# Changing a minibinder against a bacterial thioredoxin family protein

The target is a thioredoxin family protein from bacteria.

Target sequence: MQVQSTMLPLGTLAPDFELPDMHLLSGIQSFQDLKGEQGTWIMFWCNHCPFVRHIQSVVIQRAQYYIDQGIGVIAISSNDAGQFPEDGPQAMKVWAQTHAYPFPYLYDASQNIARAYQAACTPDFYLFDANDRCVYRGRFDASTPHNEVSVTGIDLCTAIDQLLEGQVLDTDQYPSIGCNIKWRAVTESS

Starting binder sequence: GLTKSQYALKIFAIYKKLLYEAEAKGDKEKAKKIRKTIEELIEKFKTSSKEEVEKALEALKKAVAQ

Here is the predicted structure of the unmutated complex.
Amino acid sequence: MQVQSTMLPLGTLAPDFELPDMHLLSGIQSFQDLKGEQGTWIMFWCNHCPFVRHIQSVVIQRAQYYIDQGIGVIAISSNDAGQFPEDGPQAMKVWAQTHAYPFPYLYDASQNIARAYQAACTPDFYLFDANDRCVYRGRFDASTPHNEVSVTGIDLCTAIDQLLEGQVLDTDQYPSIGCNIKWRAVTESS
Amino acid sequence: GLTKSQYALKIFAIYKKLLYEAEAKGDKEKAKKIRKTIEELIEKFKTSSKEEVEKALEALKKAVAQ
């Protein structure tokens, strides 16, 4: 189902986490373990979302560029692996290896981190400054699988460039459009 | 300073960039070697100290910078 992101308030202190990386790193990883010296790019992600697949190759290229400049880049999947095993931790490992992701791919099994970030869809992007405050959230660019707009990353990348240059970021920011996060079905507890 | 994870991620980003360059040139032998190196480093870093990973990053930067 296609949904818009909720647009986490600017200035929000980055919600911390303790999540396993399915790709490059061992053990539990926190925001503090992974943050960049110049800022941190977090994105909610999954393997099978057509909106994610549409932008993936350009996202990888841009992530490599900004990692070199001191930006921490982190992908998080919060989709229910029971309903969607293709988005589960084992599939995440294979997918990240196949596409040579240059960033960790964290598994949010409890979905508490998606809730803390107010994430509603994949892809959804967040940029935190060196003081861990949200300075951008929303789309990568205006491109979708269904329009004729080229994938460039212009919205997110302009924000990162402004951050790196010490400029005041433009507050005219637009929500991401993507697949709804696959929440676990509510079950009766014992 | 940086954490062990931050140092490791910088190393992997350099190797992933080299991998993409090798693949773009059709240099399959170099790409295979880089993929193998990445897999070996993932395993090695499970037991490495932060200082060992930091030194590895410094050595790698020097090797690629000329």
């Amino acid at each position: 189902m296609q949904v818009q992101s909720t647009m986490l308030p600017l200035g929000t202190l980055a919600p911390d986490f303790e999540l396993p990386d399915m790709h490059l790193l061992s053990g539990i990883q926190s925001f503090q373990d992974l943050k960049g010296e110049q800022g941190t790019w977090i994105m909610f992600w999954c393997n099978h979302c057509p909106f994610v697949r549409h932008i993936q190759s350009v996202v990888i290229q841009r992530a490599q560029y900004y990692i070199d400049q001191g930006i921490g880049v982190i992908a998080i999947s919060s989709n229910d692996a029971g309903q969607f095993p293709e988005d589960g931790p084992q599939a995440m490992k294979v997918w990240a290896q196949t596409h040579a992701y240059p960033f960790p791919y964290l598994y949010d099994a409890s979905q508490n981190i998606a809730r803390a970030y107010q994430a509603a869809c994949t892809p959804d992007f967040y940029l935190f400054d060196a003081n861990d405050r949200c300075v951008y959230r929303g789309r990568f660019d205006a491109s979708t699988p269904h329009n004729e707009v080229s994938v460039t990353g212009i919205d997110l990348c302009t924000a990162i460039d402004q951050l790196l240059e010490g400029q005041v970021l433009d507050t005219d920011q637009y929500p991401s459009i993507g697949c709804n996060i696959k929440w676990r079905a509510v079950t009766e507890s014992s | 300073g940086l954490t062990k994870s931050q140092y490791a991620l910088k190393i992997f980003a350099i190797y992933k960039k080299l991998l993409y360059e090798a693949e773009a040139k059709g240099d399959k032998e170099k790409a295979k070697k880089i993929r193998k190196t990445i897999e070996e480093l993932i395993e090695k870093f499970k037991t490495s100290s932060k200082e060992e990973v930091e030194k590895a990053l410094e050595a790698l930067k020097k090797a690629v910078a000329q």

Every structure and effect described here comes from computation, with no lab measurement behind it.

## Candidate 1: Y7L

The first parent, meaning the best design so far, is the starting binder. Its Y7, in helix 1, makes no lasting contact with the target. The predicted outcome of Y7L is a large loss of binding.

The candidate has no reliable placement on the target, and the contacts do not explain why. The tyrosine may support the binder's own structure. Y7 stays.

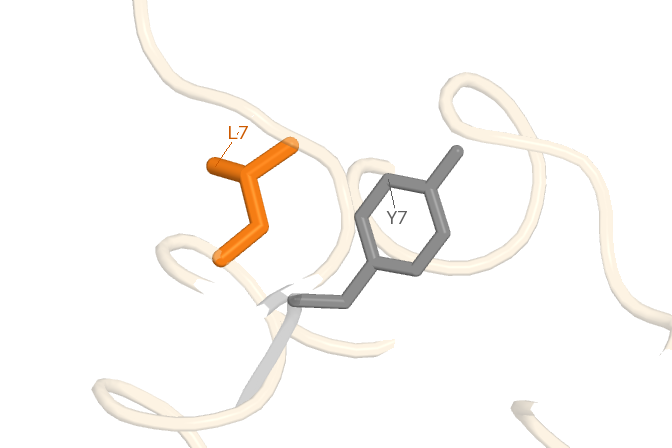
Y7L, with no target residue near enough to draw; close-ups show the old side chain in gray, the new one in orange and target residues in blue. The close-ups each come from a single predicted structure, whose polar contacts are dashed; the text follows the consensus of the predictions, so the two can differ.

## Candidate 2: Q6V and F12L

Both changes fall in helix 1. Binder Q6 rests against target D33 and L34 and hydrogen-bonds to the backbone of K35, while F12 lies against target L24. Against the parent, this pair likely loses on binding by a wide margin.

No convincing complex emerges. Valine cannot make glutamine's side-chain hydrogen bond, and leucine offers less surface than phenylalanine, so either could be responsible. Both are dropped.

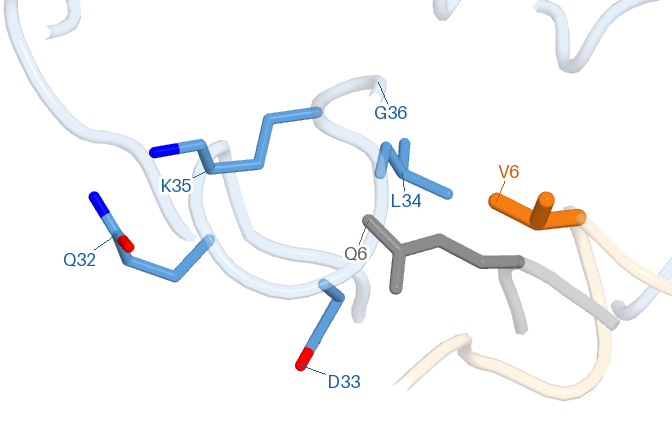
Q6V beside target Q32, D33, L34, K35 and G36.

## Candidate 3: R35Y and K46M

In binder helix 2, R35 only grazes target Q97 and T98, and K46 grazes target S26. Relative to the parent, these changes are predicted to strongly disfavor complex formation.

The binder's position becomes uncertain, which such faint contacts hardly explain. Two positive charges give way to greasier side chains, and the effects cannot be separated. The parent is unchanged.

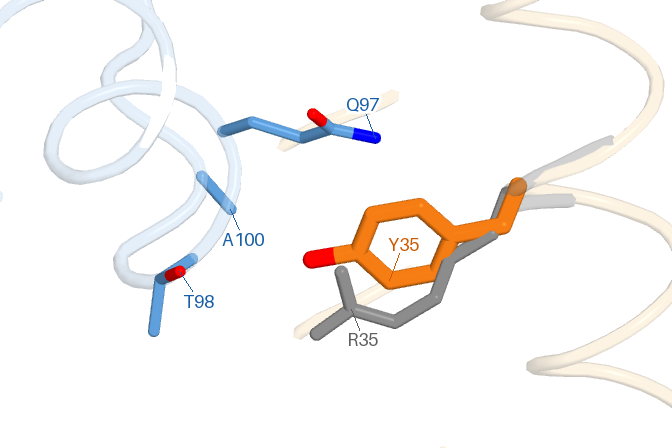
R35Y, laid onto the parent's pose, near target Q97, T98 and A100.

## Candidate 4: A13S and S48T

Binder A13, in helix 1, touches I67 on a target helix. S48 sits in a binder loop with no regular target contact. In the prediction, the variant performs better than the parent.

S13 hydrogen-bonds to target Q64 and D68, and its backbone also bonds to Q64. Elsewhere, binder S5 gains contact with target D33, while T48 stays out of the interface. Serine probably helps by offering a hydroxyl to polar neighbors with little added bulk, although neither change is tested alone. This candidate becomes the parent, carrying both.

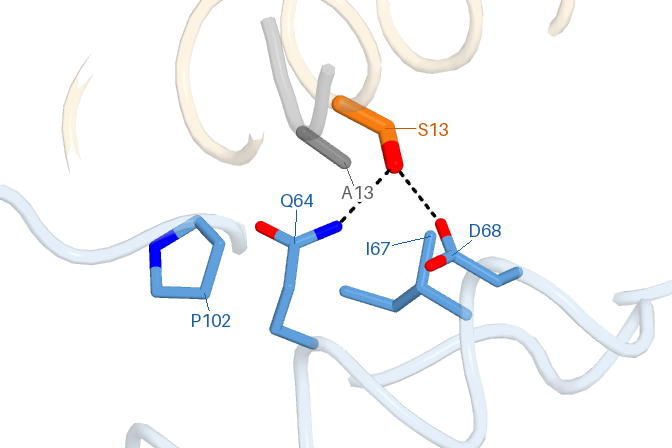
A13S among target Q64, I67, D68 and P102.

## Candidate 5: S13K

This change replaces the binder serine that bonds to target Q64 and D68. The computed outcome of S13K is a steep loss of binding.

The candidate finds no dependable pose. Lysine might seem a natural partner for acidic D68, but a site that accommodates alanine and serine may lack room for so long a side chain. S13 stays.

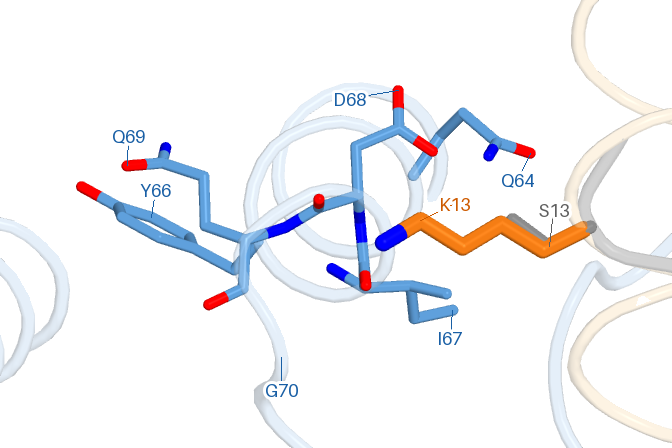
S13K, laid onto the parent's pose, near target Q64, I67 and D68.

## Candidate 6: K17E and K46N

In the parent, K17 of helix 1 forms a salt bridge with target D68, and K46 of helix 2 leans on target S26. Against the parent, the pair likely loses heavily on binding.

E17 has no stable partner, whereas N46 still meets S26. Binder L9 gains target L24, but Q6 loses its packing against D33 and K16 loses P102. Reversing a charge next to D68 is the more plausible cause, though it is not isolated. Neither change is kept.

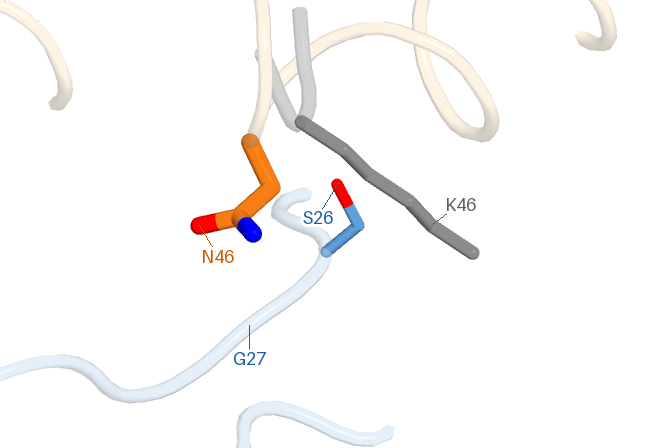
K46N near target S26 and G27, with the parent laid onto the new pose.

## Candidate 7: F12L

Binder F12 covers L24 in a target loop, and this time it changes alone. Relative to the parent, F12L is predicted to sharply disfavor complex formation.

No credible docked arrangement remains. Leucine is hydrophobic too, so the size or flat shape of the ring probably matters, whether for covering L24 or for supporting the binder's helices. This change could have been enough to sink candidate 2, leaving the effect of Q6V unknown. F12 stays.

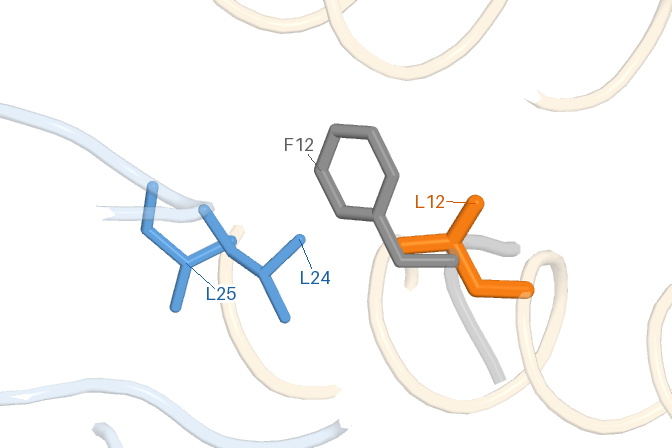
F12L next to target L24 and L25.

## Candidate 8: E39Q and K46M

Along binder helix 2, E39 hydrogen-bonds to target Q97 and K46 touches target S26. The variant is predicted to perform far worse than the parent.

Q39 merely brushes Q97, while M46 keeps the S26 contact. A neutral amide may be a poorer hydrogen-bond acceptor here than glutamate. However, all three candidates that replace K46 fare badly, each with a second change, so the lysine could matter too. The parent stands.

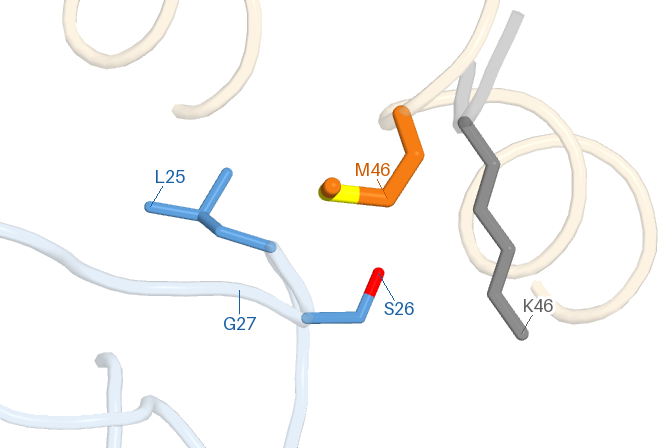
K46M near target L25, S26 and G27.

## Candidate 9: K16Y

Binder K16, in helix 1, lies along target A100 and P102 and hydrogen-bonds to the backbone of Y101. The predicted outcome of K16Y is a large gain in binding.

Y16 packs against target L24, A100, Y101 and P102, and hydrogen-bonds to H23. The broad, rigid ring appears to fill this largely nonpolar space between two target loops better than a slender, charged lysine. This candidate is the new parent, with Y16 joining S13 and T48.

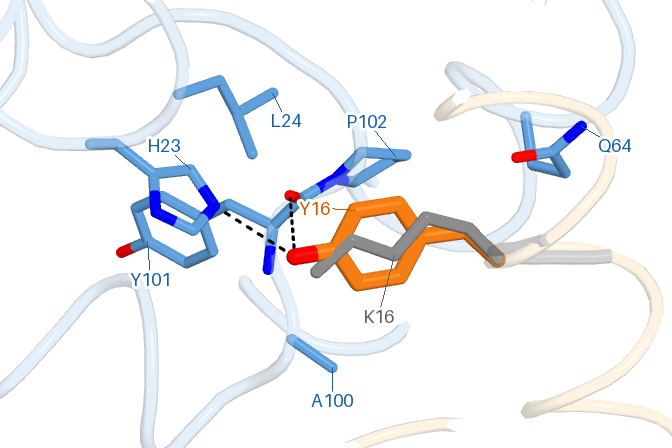
K16Y among target H23, L24, A100, Y101 and P102.

## Candidate 10: L9I and S13R

In helix 1, binder L9 sits against target L25 and P104, and S13 bonds to target Q64 and D68. Against the parent, this combination likely loses a great deal of binding.

I9 retains both of leucine's partners. R13 rests on I67 without serine's hydrogen bonds, and the binder's N-terminal L2 and T3 lose hold of target E37 and D33, respectively. As with lysine, excess bulk at position 13 is a reasonable suspect, though isoleucine's different branching may contribute. Both changes are discarded.

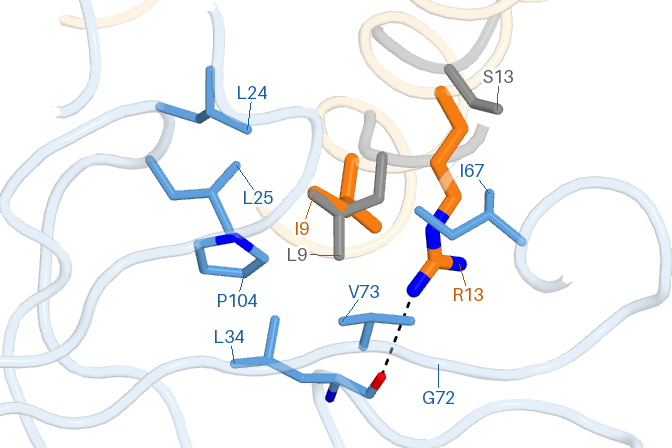
S13R and L9I, with target residues including L25, I67 and P104.

## Candidate 11: L9S

Here binder L9, the partner of target L25 and P104, changes alone. Relative to the parent, the model suggests that L9S greatly disfavors complex formation.

S9 scarcely reaches either residue. Farther along the helix, S13 loses its bonds to target Q64 and D68, and binder Y20 loses its packing on Q64. Leucine probably both covers a hydrophobic patch and seats the helix for those other contacts, which a small polar residue cannot do. L9 stays.

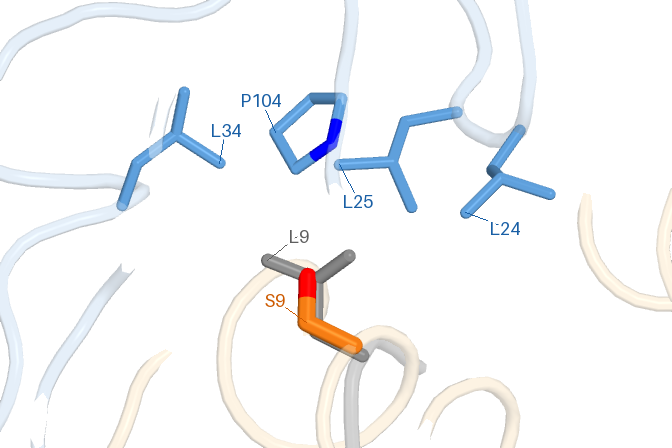
L9S facing target L24, L25, L34 and P104.

## Candidate 12: S5E and R35Q

Binder S5, early in helix 1, hydrogen-bonds to target Q29 and touches D33. In this parent, R35 of helix 2 bonds to the backbone of target Q97. The variant's computed binding is much worse than the parent's.

E5 meets target L25 but brings its negative charge close to D33, and Q35 has no persistent contact. Binder E39 regains a bond to Q97, while T3 loses its packing on D33. Charge repulsion and the missing arginine bond may each contribute. The parent is retained.

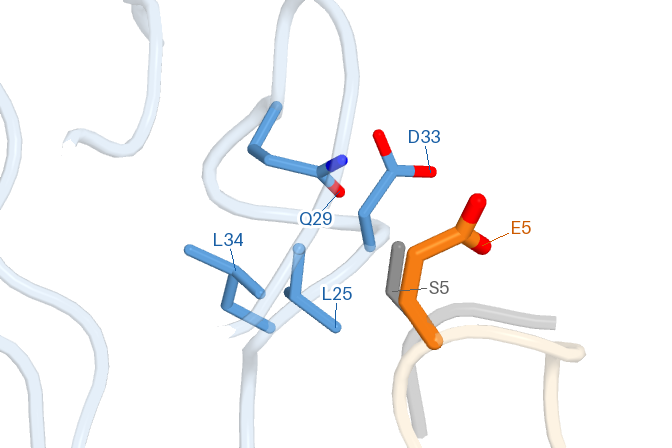
S5E near target L25, Q29, D33 and L34.

## Candidate 13: Y16F

Binder Y16 hydrogen-bonds to target H23 and nestles against L24, A100, Y101 and P102. The predicted outcome of Y16F, which removes only the hydroxyl, is no real change in binding.

F16 keeps the same packing partners without the H23 bond. The benefit at this position therefore seems to come mainly from the ring. With no clear gain, the parent keeps Y16.

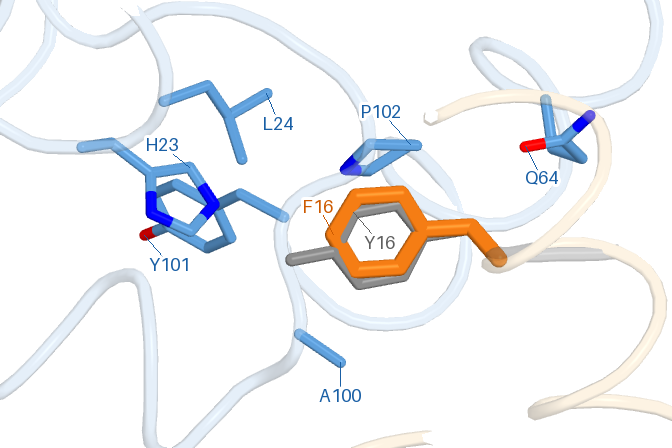
Y16F among target H23, L24, A100, Y101 and P102.

## Candidate 14: L9K and S13Q

These changes replace binder L9, which covers target L25 and P104, and S13, which bonds to Q64 and D68. Against the parent, the candidate likely loses badly on binding.

It has no well-defined position on the target. Lysine would bring a charge to a hydrophobic patch, and glutamine, though able to hydrogen-bond, is much longer than serine. Either could explain the result, and neither is carried forward.

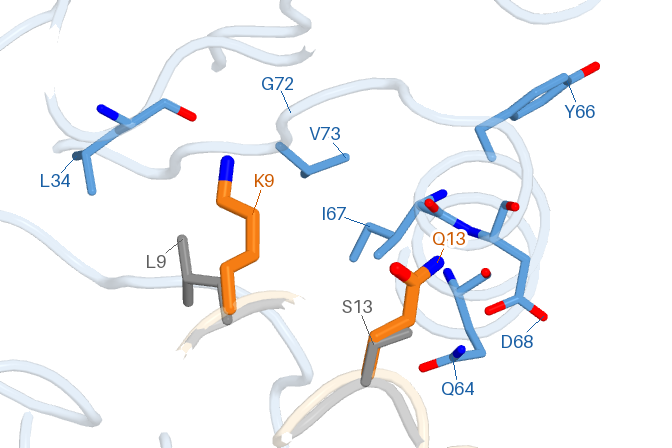
L9K and S13Q, laid onto the parent's pose, with target residues including L34, Q64, I67 and D68.

## Candidate 15: K10N

Binder K10, in helix 1, forms a salt bridge with E37 in a target loop. Relative to the parent, K10N is predicted to leave complex formation about the same.

N10 makes no sustained target contact, so the salt bridge appears dispensable. Charge pairs often add little when water can satisfy both partners, which may be the case here. The parent keeps K10.

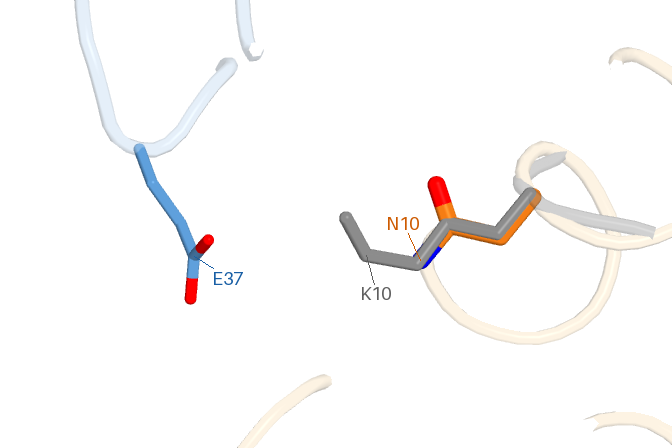
K10N near target E37.

## Candidate 16: L19T and R35P

Binder L19, in helix 1, just skims target A100, and R35, in helix 2, bonds to the backbone of target Q97. In the prediction, the variant performs far worse than the parent.

No trustworthy complex results. Proline cannot make arginine's bond and tends to break helices, and threonine also suits a helix less well than leucine. Damage to the binder's fold is plausible, but cannot be assigned to one change. Both are rejected.

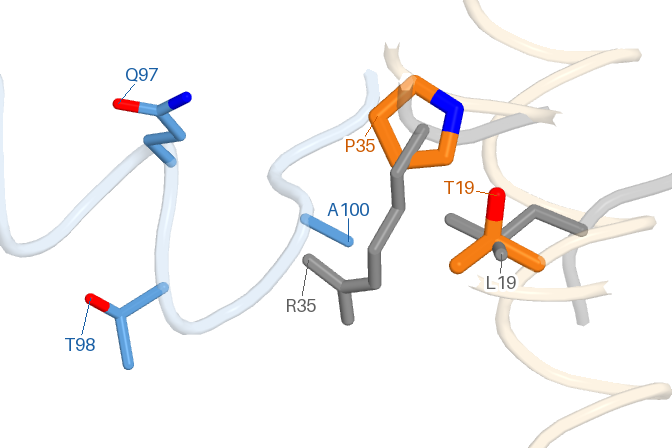
R35P and L19T near target Q97, T98 and A100.

## The final design

The best design is candidate 9, carrying A13S, K16Y and S48T. Its predicted binding is far better than that of the starting binder, and its interface is modelled with confidence.

Final binder sequence: GLTKSQYALKIFSIYYKLLYEAEAKGDKEKAKKIRKTIEELIEKFKTTSKEEVEKALEALKKAVAQ

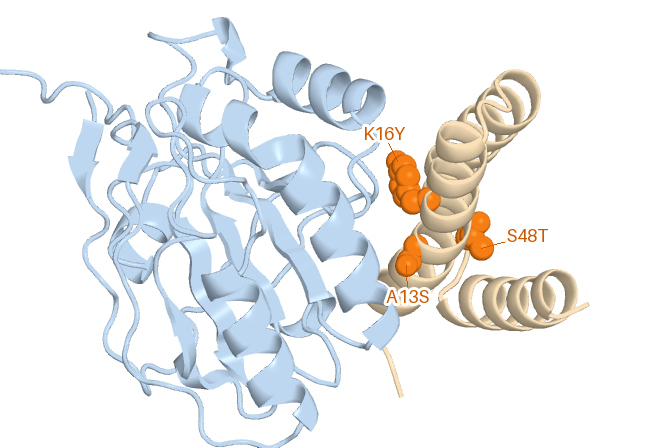
The whole final complex, with the target in pale blue, the binder in pale orange and the side chains that differ from the start as orange spheres.

## What this target wants from a binder

The predictions favor a binder whose first helix lays large nonpolar side chains against the target's loops. That means leucine at position 9 for target L25 and P104, phenylalanine at 12 for L24, and an aromatic ring at 16 for L24 and A100 through P102. Tyrosine and phenylalanine serve about equally at 16, whereas serine at 9 or leucine at 12 is costly.

Polar contacts surround this core. Position 13 appears to need a small residue, with serine bonding to target Q64 and D68; every candidate with lysine, arginine or glutamine there fares poorly. Binder T3, S5 and Q6 engage the target around Q29, D33 and K35, K17 pairs with D68, and Y20 lies against Q64 and P102. Helix 2 adds R35 at target Q97, I42 at L24 and K46 at S26. The individual worth of these supporting contacts is untested, while K10's salt bridge seems optional.

On the evidence of paired changes, the predictions argue against acidic residues facing target D33 or D68 and against proline within helix 2. They also favor keeping binder Y7, which matters despite having no lasting contact with the target.